# Designing a minibinder for a Butyricicoccus YbjN domain-containing protein

Target, the YbjN domain-containing protein from Butyricicoccus: MAFDLKQIAKYYKEDMQLNFALEEENNRIRFSMDTEAMKEVRFMAYKENPHTMLFLTYLPMKVEEDKRAAVAEYLTRANYGLHVGNFEMDMTDGEVRYKTTGVADENTMPGLDVIRRLTYVGFSMFDRYVPSLLSILYGGKTAEEAIAEAEKDMH

Starting binder: SDSFDKIEAKMSPEGRAAYDEHWAKWDAYDWPAIGDDYDELYREMVDDFNEVLRKYPDILEAMAQ

Co-folded model of the target and the binder:
Amino acid sequence: MAFDLKQIAKYYKEDMQLNFALEEENNRIRFSMDTEAMKEVRFMAYKENPHTMLFLTYLPMKVEEDKRAAVAEYLTRANYGLHVGNFEMDMTDGEVRYKTTGVADENTMPGLDVIRRLTYVGFSMFDRYVPSLLSILYGGKTAEEAIAEAEKDMH
Amino acid sequence: SDSFDKIEAKMSPEGRAAYDEHWAKWDAYDWPAIGDDYDELYREMVDDFNEVLRKYPDILEAMAQ
Repeated sequence: MAFDLKQIAKYYKEDMQLNFALEEENNRIRFSMDTEAMKEVRFMAYKENPHTMLFLTYLPMKVEEDKRAAVAEYLTRANYGLHVGNFEMDMTDGEVRYKTTGVADENTMPGLDVIRRLTYVGFSMFDRYVPSLLSILYGGKTAEEAIAEAEKDMH
Repeated sequence: SDSFDKIEAKMSPEGRAAYDEHWAKWDAYDWPAIGDDYDELYREMVDDFNEVLRKYPDILEAMAQ
């Protein structure tokens, strides 16, 4: 069974108790929530096609052009070890997001536990990496200083 | 526990006051349902928050801990 946006919305409502907008004309579900470090982080689940769902967590602000090279290095360093999803930056306008991708075939789509994981990983990665990203934007940190800060407690 | 209380405790008195004023202002709005009107209001809130972060870098230090 291919991806069914209404089934995902049902998981979000009944099993995850999320308050969301189902925007079927745009093939997406949107909501926001707080992470441990940041308030009102925006999220979108988007059906790219019947077999591909994108789960996107958005940095609230766009990266200024003069900071994009440092942030690109920071995100490249953060991404290298990640197992589920990655950060992305649009180099044209500085939009940063975390993306996880769900795949399905004609017979199955992922169940609740996989959808929950694909949905929440971006929020967890925002807690780990976004505060130090903001230190590049507003706190005068280099990419190397910021990544060392973000990963100081990791093994 | 409430992670925002811990973050706020690490701010200077001036940074804490600006942070609290920002969220008091924006939490007081009657936010529309998610859509175009919500998106526009959200952009205004983010622009205001960016200015708070530029003026009070101790907020950033607190968030990064």

All structures and binding outcomes here are computed predictions, and none comes from an assay.

## Candidate 1

Is my colleague right that a binder with Trp23Tyr, Tyr42Gln and Gln65Glu binds more poorly than the reference, the best design so far and at present the starting binder?

Prediction: Yes, it binds more poorly, and no reliable pose emerges. In the reference, Trp23 rests against target Lys39, while Tyr42 lies along target Glu40 and Arg42 and hydrogen-bonds to the Glu40 backbone. Gln65 only grazes the target. Lost aromatic surface may be the cause, but the three replacements cannot be judged separately.

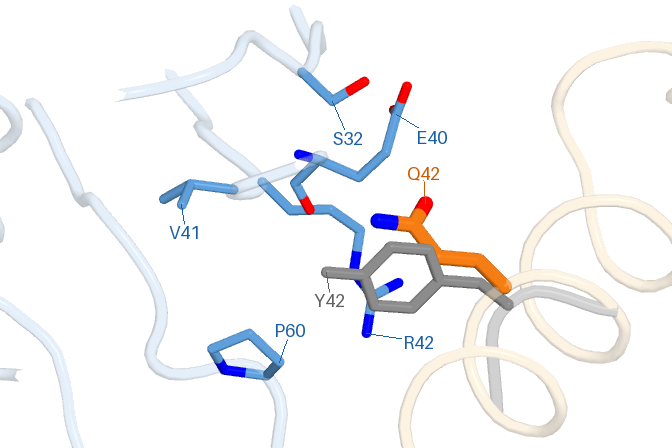
Tyr42Gln, overlaid on the reference pose near target Glu40 and Arg42, with the old side chain gray, the new one orange and target residues blue. Each close-up shows one of several predicted models, with close polar atoms joined by dashes; the text counts only contacts that most of the models share.

## Candidate 2

How does Ile7Val compare with the reference in affinity?

Prediction: It falls far short, with no dependable placement on the target. Ile7, in the binder's first helix, sits against Ala37 in a target loop. Valine is one carbon shorter and may fail to reach so small a partner.

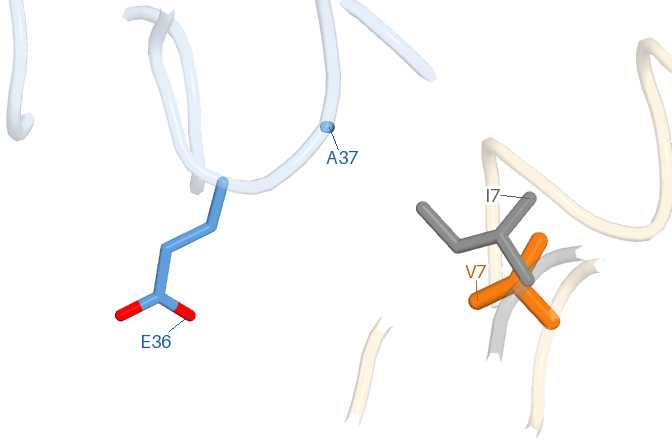
Ile7Val, overlaid on the reference pose beside target Glu36 and Ala37.

## Candidate 3

Lys25Tyr, Tyr42Trp and Met63Ile together would impair recognition of the target. True?

Prediction: Not true; recognition improves, and this candidate becomes the reference. Trp42, in the third helix, keeps the hydrogen bond to the target's Glu40 backbone and spreads across target Arg42, Tyr58, Leu59 and Pro60. In the fourth helix, Ile63 settles against target Ala37 and Leu134, which methionine only brushed. Position 25 has no lasting contact before or after.

Elsewhere, binder Trp23 and Met45 gain contact with target Glu40, binder Asp36 pairs with target Arg28, and binder Asn50 loses its packing against target Tyr138. A broader ring and a snugger nonpolar fit plausibly help, though no replacement is tested alone.

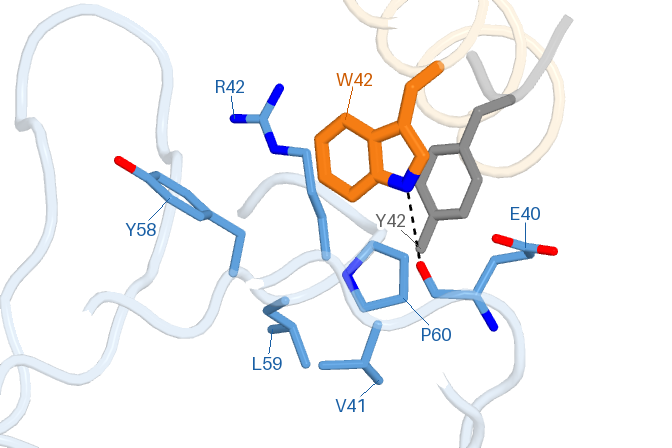
Tyr42Trp among target Glu40, Arg42, Tyr58, Leu59 and Pro60.

## Candidate 4

My colleague expects Ile7Val, Asp39Val and Ile63Gln to weaken binding. Is that so?

Prediction: Yes, greatly, and the pose is uncertain. Binder Asp39 gives up the charge that pairs with target Arg30 and Arg42, and a polar amide replaces the isoleucine facing target Ala37 and Leu134. Ile7Val is already very costly alone in the starting binder, so the other two cannot be assigned a share.

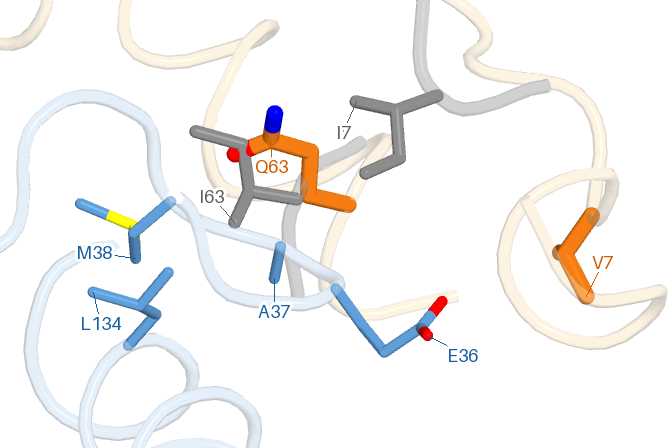
Ile63Gln and Ile7Val, overlaid on the reference pose near target Ala37, Met38 and Leu134.

## Candidate 5

Where does Ala64Trp stand against the reference in affinity?

Prediction: It stands far below, without a trustworthy pose. Binder Ala64 fits against Pro131 and Tyr138 on a target helix. A methyl group suits such close packing, and there is probably no room for tryptophan's double ring.

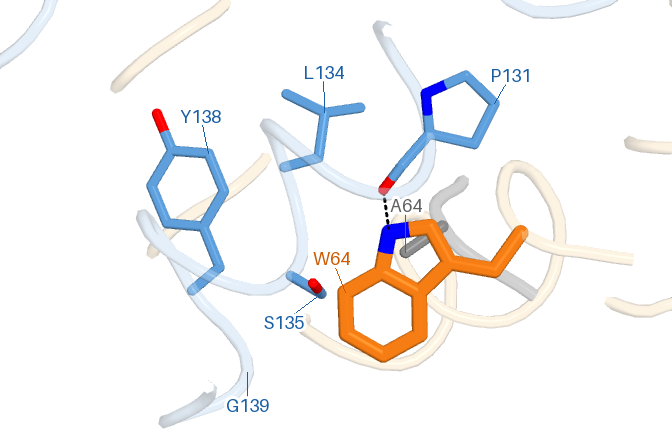
Ala64Trp beside target Pro131, Leu134, Ser135 and Tyr138.

## Candidate 6

Would Phe49Ile impair recognition?

Prediction: Yes, recognition is impaired, and the binder's placement becomes doubtful. Phe49, in the third helix, makes only glancing contact with target Met38 and Pro60, which hardly explains the loss. Its ring may instead support the binder's own fold.

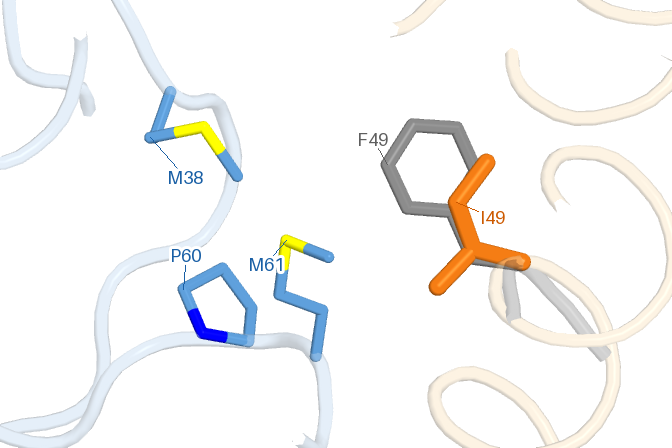
Phe49Ile near target Met38, Pro60 and Met61.

## Candidate 7

Does Ile63Glu bind more poorly than the reference, as my colleague thinks?

Prediction: Yes, far more poorly, with no convincing pose. Binder Ile63 contacts target Ala37 and Leu134, neither of which can compensate for a charge. Stripping water from a carboxylate to place it there is likely to be expensive.

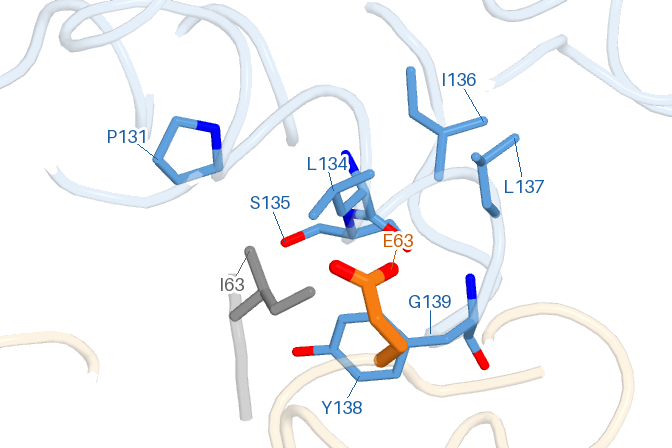
Ile63Glu, overlaid on the reference pose near target Pro131, Leu134 and Tyr138.

## Candidate 8

How does affinity compare when Val46Ile, Asn50Trp and Leu60Tyr are combined?

Prediction: It falls short of the reference, and no pose is well supported. Binder Val46 and Asn50 line the target loop from Pro60 to Lys62, with Asn50 hydrogen-bonding to the Lys62 backbone. Binder Leu60 nestles against target Leu134 and Tyr138. All three replacements add bulk, so crowding is plausible, though its source is unresolved.

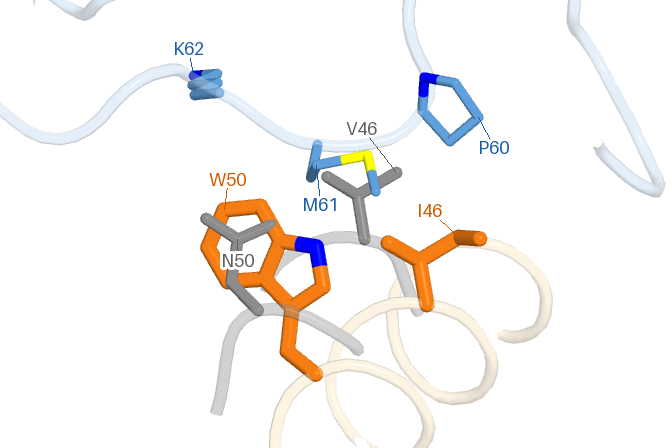
Asn50Trp and Val46Ile beside target Pro60, Met61 and Lys62.

## Candidate 9

Tyr38Arg, Leu60Glu and Ala64Gly would impair recognition. True?

Prediction: True, severely, and the complex has no reliable arrangement. Binder Tyr38 hydrogen-bonds to target Ser32, and arginine would bring positive charge to a region already holding target arginines. Glu60 puts a charge where leucine meets target Leu134 and Tyr138. Gly64 removes the methyl group facing target Pro131 and may loosen the helix. Any of these could contribute.

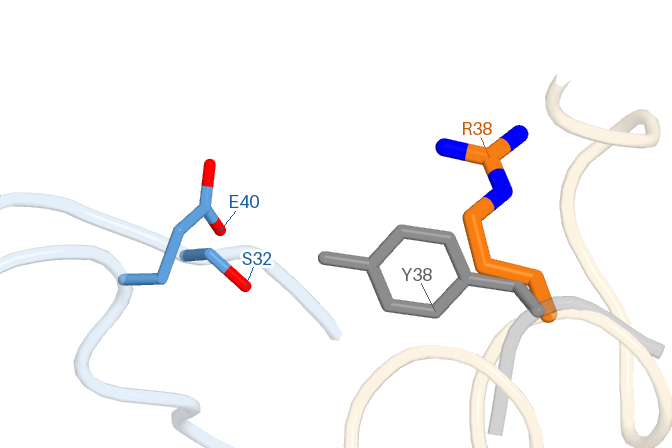
Tyr38Arg, overlaid on the reference pose near target Ser32 and Glu40.

## Candidate 10

A colleague suspects that Phe4Leu, Asp47Glu and Ala64Glu weaken binding. Do they?

Prediction: Yes, by a wide margin, leaving the pose unsettled. Binder Phe4 covers much of the target loop from Asp34 to Lys39, and leucine offers less surface. Glu47 keeps the charge with which Asp47 pairs with target Lys62, but lengthens its reach. Glu64 brings both size and charge to the close fit at target Pro131 and Tyr138. Their separate costs are unknown.

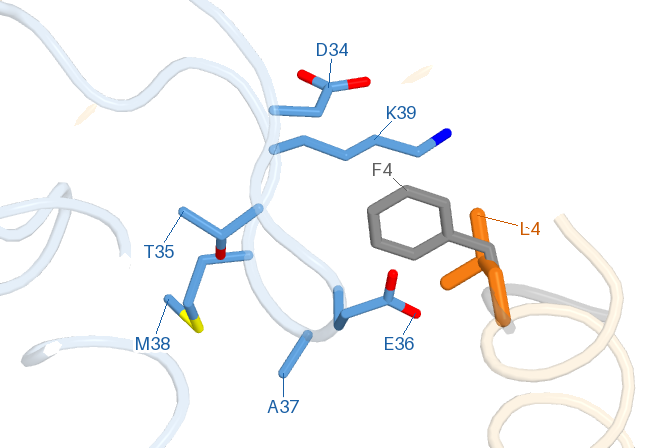
Phe4Leu, overlaid on the reference pose along target Asp34 to Lys39.

## Candidate 11

How does Tyr19Glu measure up to the reference in affinity?

Prediction: It falls far short and cannot be placed with confidence. Tyr19, in the binder's second helix, only skims target Lys39, and glutamate might even be expected to attract that lysine. The contacts do not explain the result; the ring may matter within the binder.

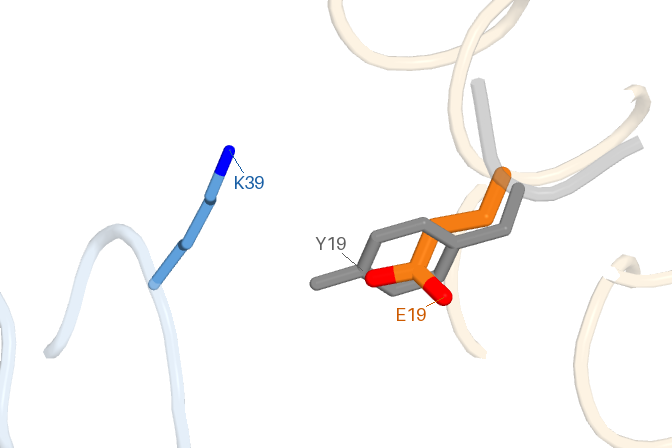
Tyr19Glu, overlaid on the reference pose near target Lys39.

## Candidate 12

Is it true that Asn50Phe, Arg54Met and Glu61Lys would impair recognition?

Prediction: True, recognition is impaired. Binder Asn50 contacts target Met61 and Lys62 and hydrogen-bonds to the Lys62 backbone, whereas Phe50 leans on target Tyr138. Met54 loses arginine's salt bridge to target Glu64, and Lys61 loses glutamate's contact with target Tyr138.

Binder Val46 and Leu53 also leave target Met61, and binder Asp36 parts from target Arg28. New contacts, from binder Asp27 to target Lys39 and binder Ile63 to target Pro131, apparently do not make up for these losses.

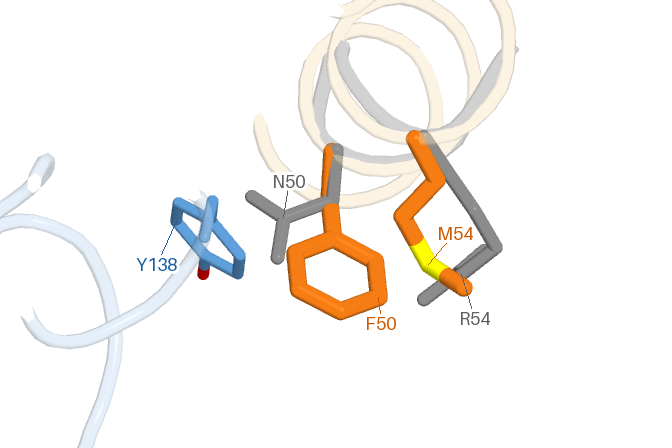
Asn50Phe and Arg54Met with target Tyr138, the earlier binder overlaid on the new pose.

## Candidate 13

Is my colleague right to expect poorer binding from Arg43Ala, Arg54Lys and Ile63Val?

Prediction: Yes, much poorer, with no credible pose. Ala43 removes a positive charge near target Arg42, which in principle should help. However, Lys54 may not reproduce arginine's pairing with target Glu64, and Val63 offers less surface to target Ala37 and Leu134. These effects cannot be disentangled here.

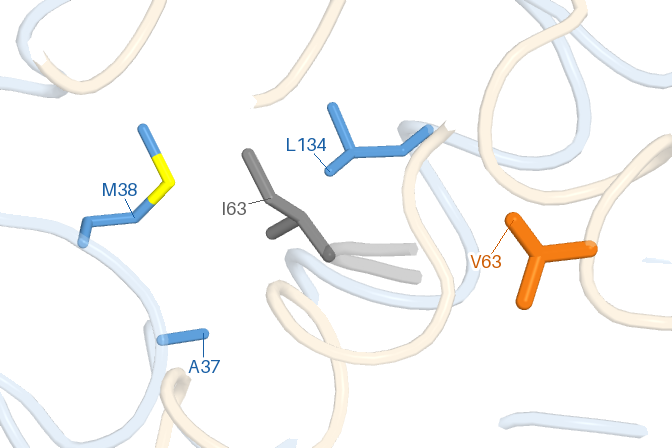
Ile63Val, overlaid on the reference pose near target Ala37, Met38 and Leu134.

## Candidate 14

What happens to affinity with Phe4Glu, Arg54Ile and Ala64Ser?

Prediction: It drops far below the reference, and the pose is in doubt. Glu4 swaps an aromatic ring for a negative charge beside target Asp34 and Glu36, inviting repulsion. Ile54 cannot form a salt bridge with target Glu64, and Ser64 adds a hydroxyl against target Pro131 and Tyr138. Each is a possible cause.

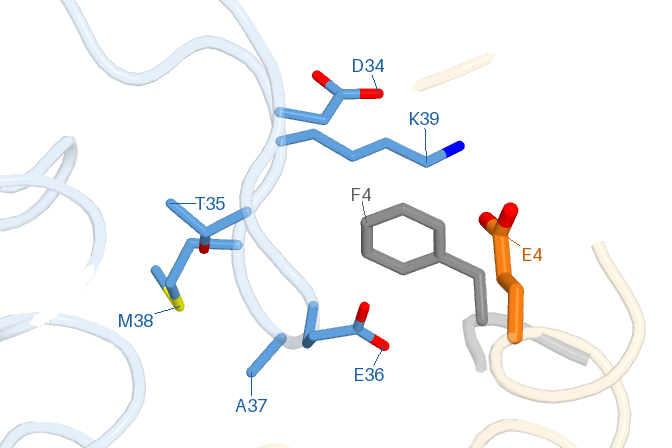
Phe4Glu, overlaid on the reference pose near target Asp34, Glu36 and Ala37.

## Candidate 15

Pro32Asn would impair recognition. True?

Prediction: Not true; recognition improves greatly, and this candidate becomes the reference. Pro32, in the loop between the binder's second and third helices, has no persistent target contact. Asn32 hydrogen-bonds to the backbone of target Asn19 and lies against target Phe20.

Binder Trp31 gains a backbone hydrogen bond to target Arg30, and binder Asp27 pairs with target Lys39, despite nearing the like-charged Glu40. Binder Ile34 loses its packing against target Ala21 and Arg30, and binder Asp36 loses its bridge to target Arg28. Removing proline's rigid ring probably lets the loop settle along the target strand, while asparagine supplies hydrogen-bond donors that proline lacks.

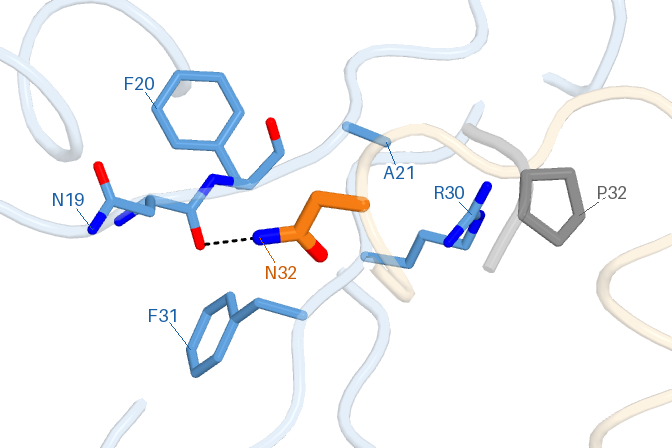
Pro32Asn near target Asn19, Phe20 and Arg30, the earlier binder overlaid on the new pose.

## Candidate 16

Does Ile34Val weaken binding, as my colleague believes?

Prediction: No, binding is comparable, and the reference keeps Ile34. This loop residue makes a backbone hydrogen bond to target Arg30, whereas Val34 touches it only lightly. Binder Tyr38 gains a hydrogen bond to target Arg42, while binder Asp36 approaches the like-charged target Glu25. These small shifts may cancel out.

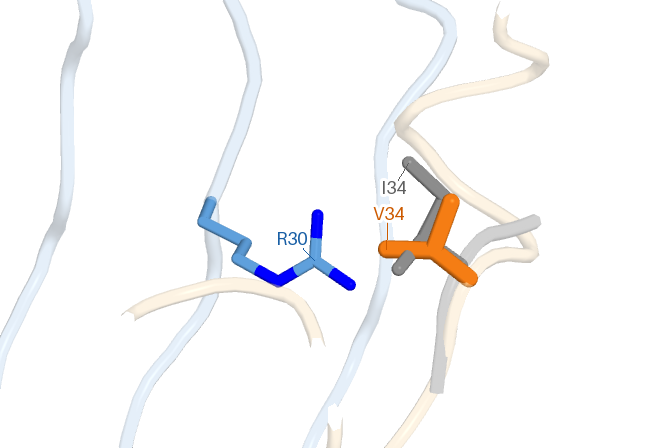
Ile34Val beside target Arg30.

## The final design and what the target wants

The best design is candidate 15, which carries Lys25Tyr, Pro32Asn, Tyr42Trp and Met63Ile. It has a confidently modelled interface and is predicted to bind far better than the starting binder.

Final binder: SDSFDKIEAKMSPEGRAAYDEHWAYWDAYDWNAIGDDYDELWREMVDDFNEVLRKYPDILEAIAQ

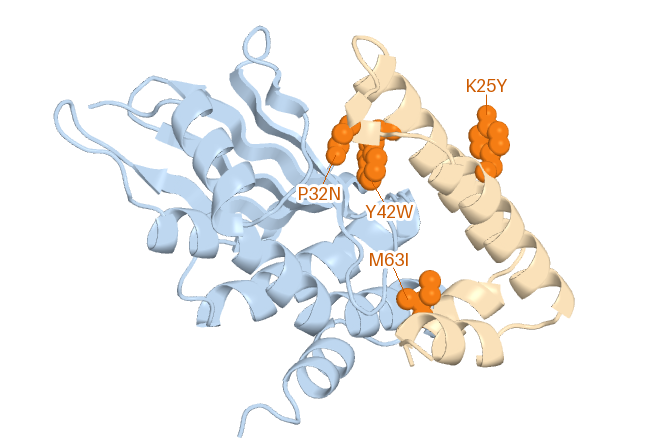
The final complex, with the target pale blue, the binder pale orange and the side chains that differ from the start as orange spheres.

The predictions favor close nonpolar packing around target Ala37, Met38, Met61, Leu134 and Tyr138. The binder supplies this with an aromatic Phe4, aliphatic Ile7, Leu53, Leu60 and Ile63, and a small Ala64. Its Trp42 spans target Glu40 to Arg42 and Pro60, while compact Val46 and Asn50 follow the target's Pro60 to Lys62 loop. Several of these preferences rest only on contacts and combined replacements.

Among polar contacts, the predictions favor asparagine at binder position 32, with backbone hydrogen bonds from positions 31 and 34 to target Arg30. Position 34 accepts isoleucine or valine. Acidic binder residues complement the target's positive charges: Asp27 meets Lys39, and Asp39 meets Arg28 and Arg42.

The clearest things to avoid in the binder, each tested alone, are shortening Ile7, putting a negative charge at 63, putting a large ring at 64 and keeping proline at 32. The predictions also favor retaining the rings of Tyr19 and Phe49, although they make little contact with the target.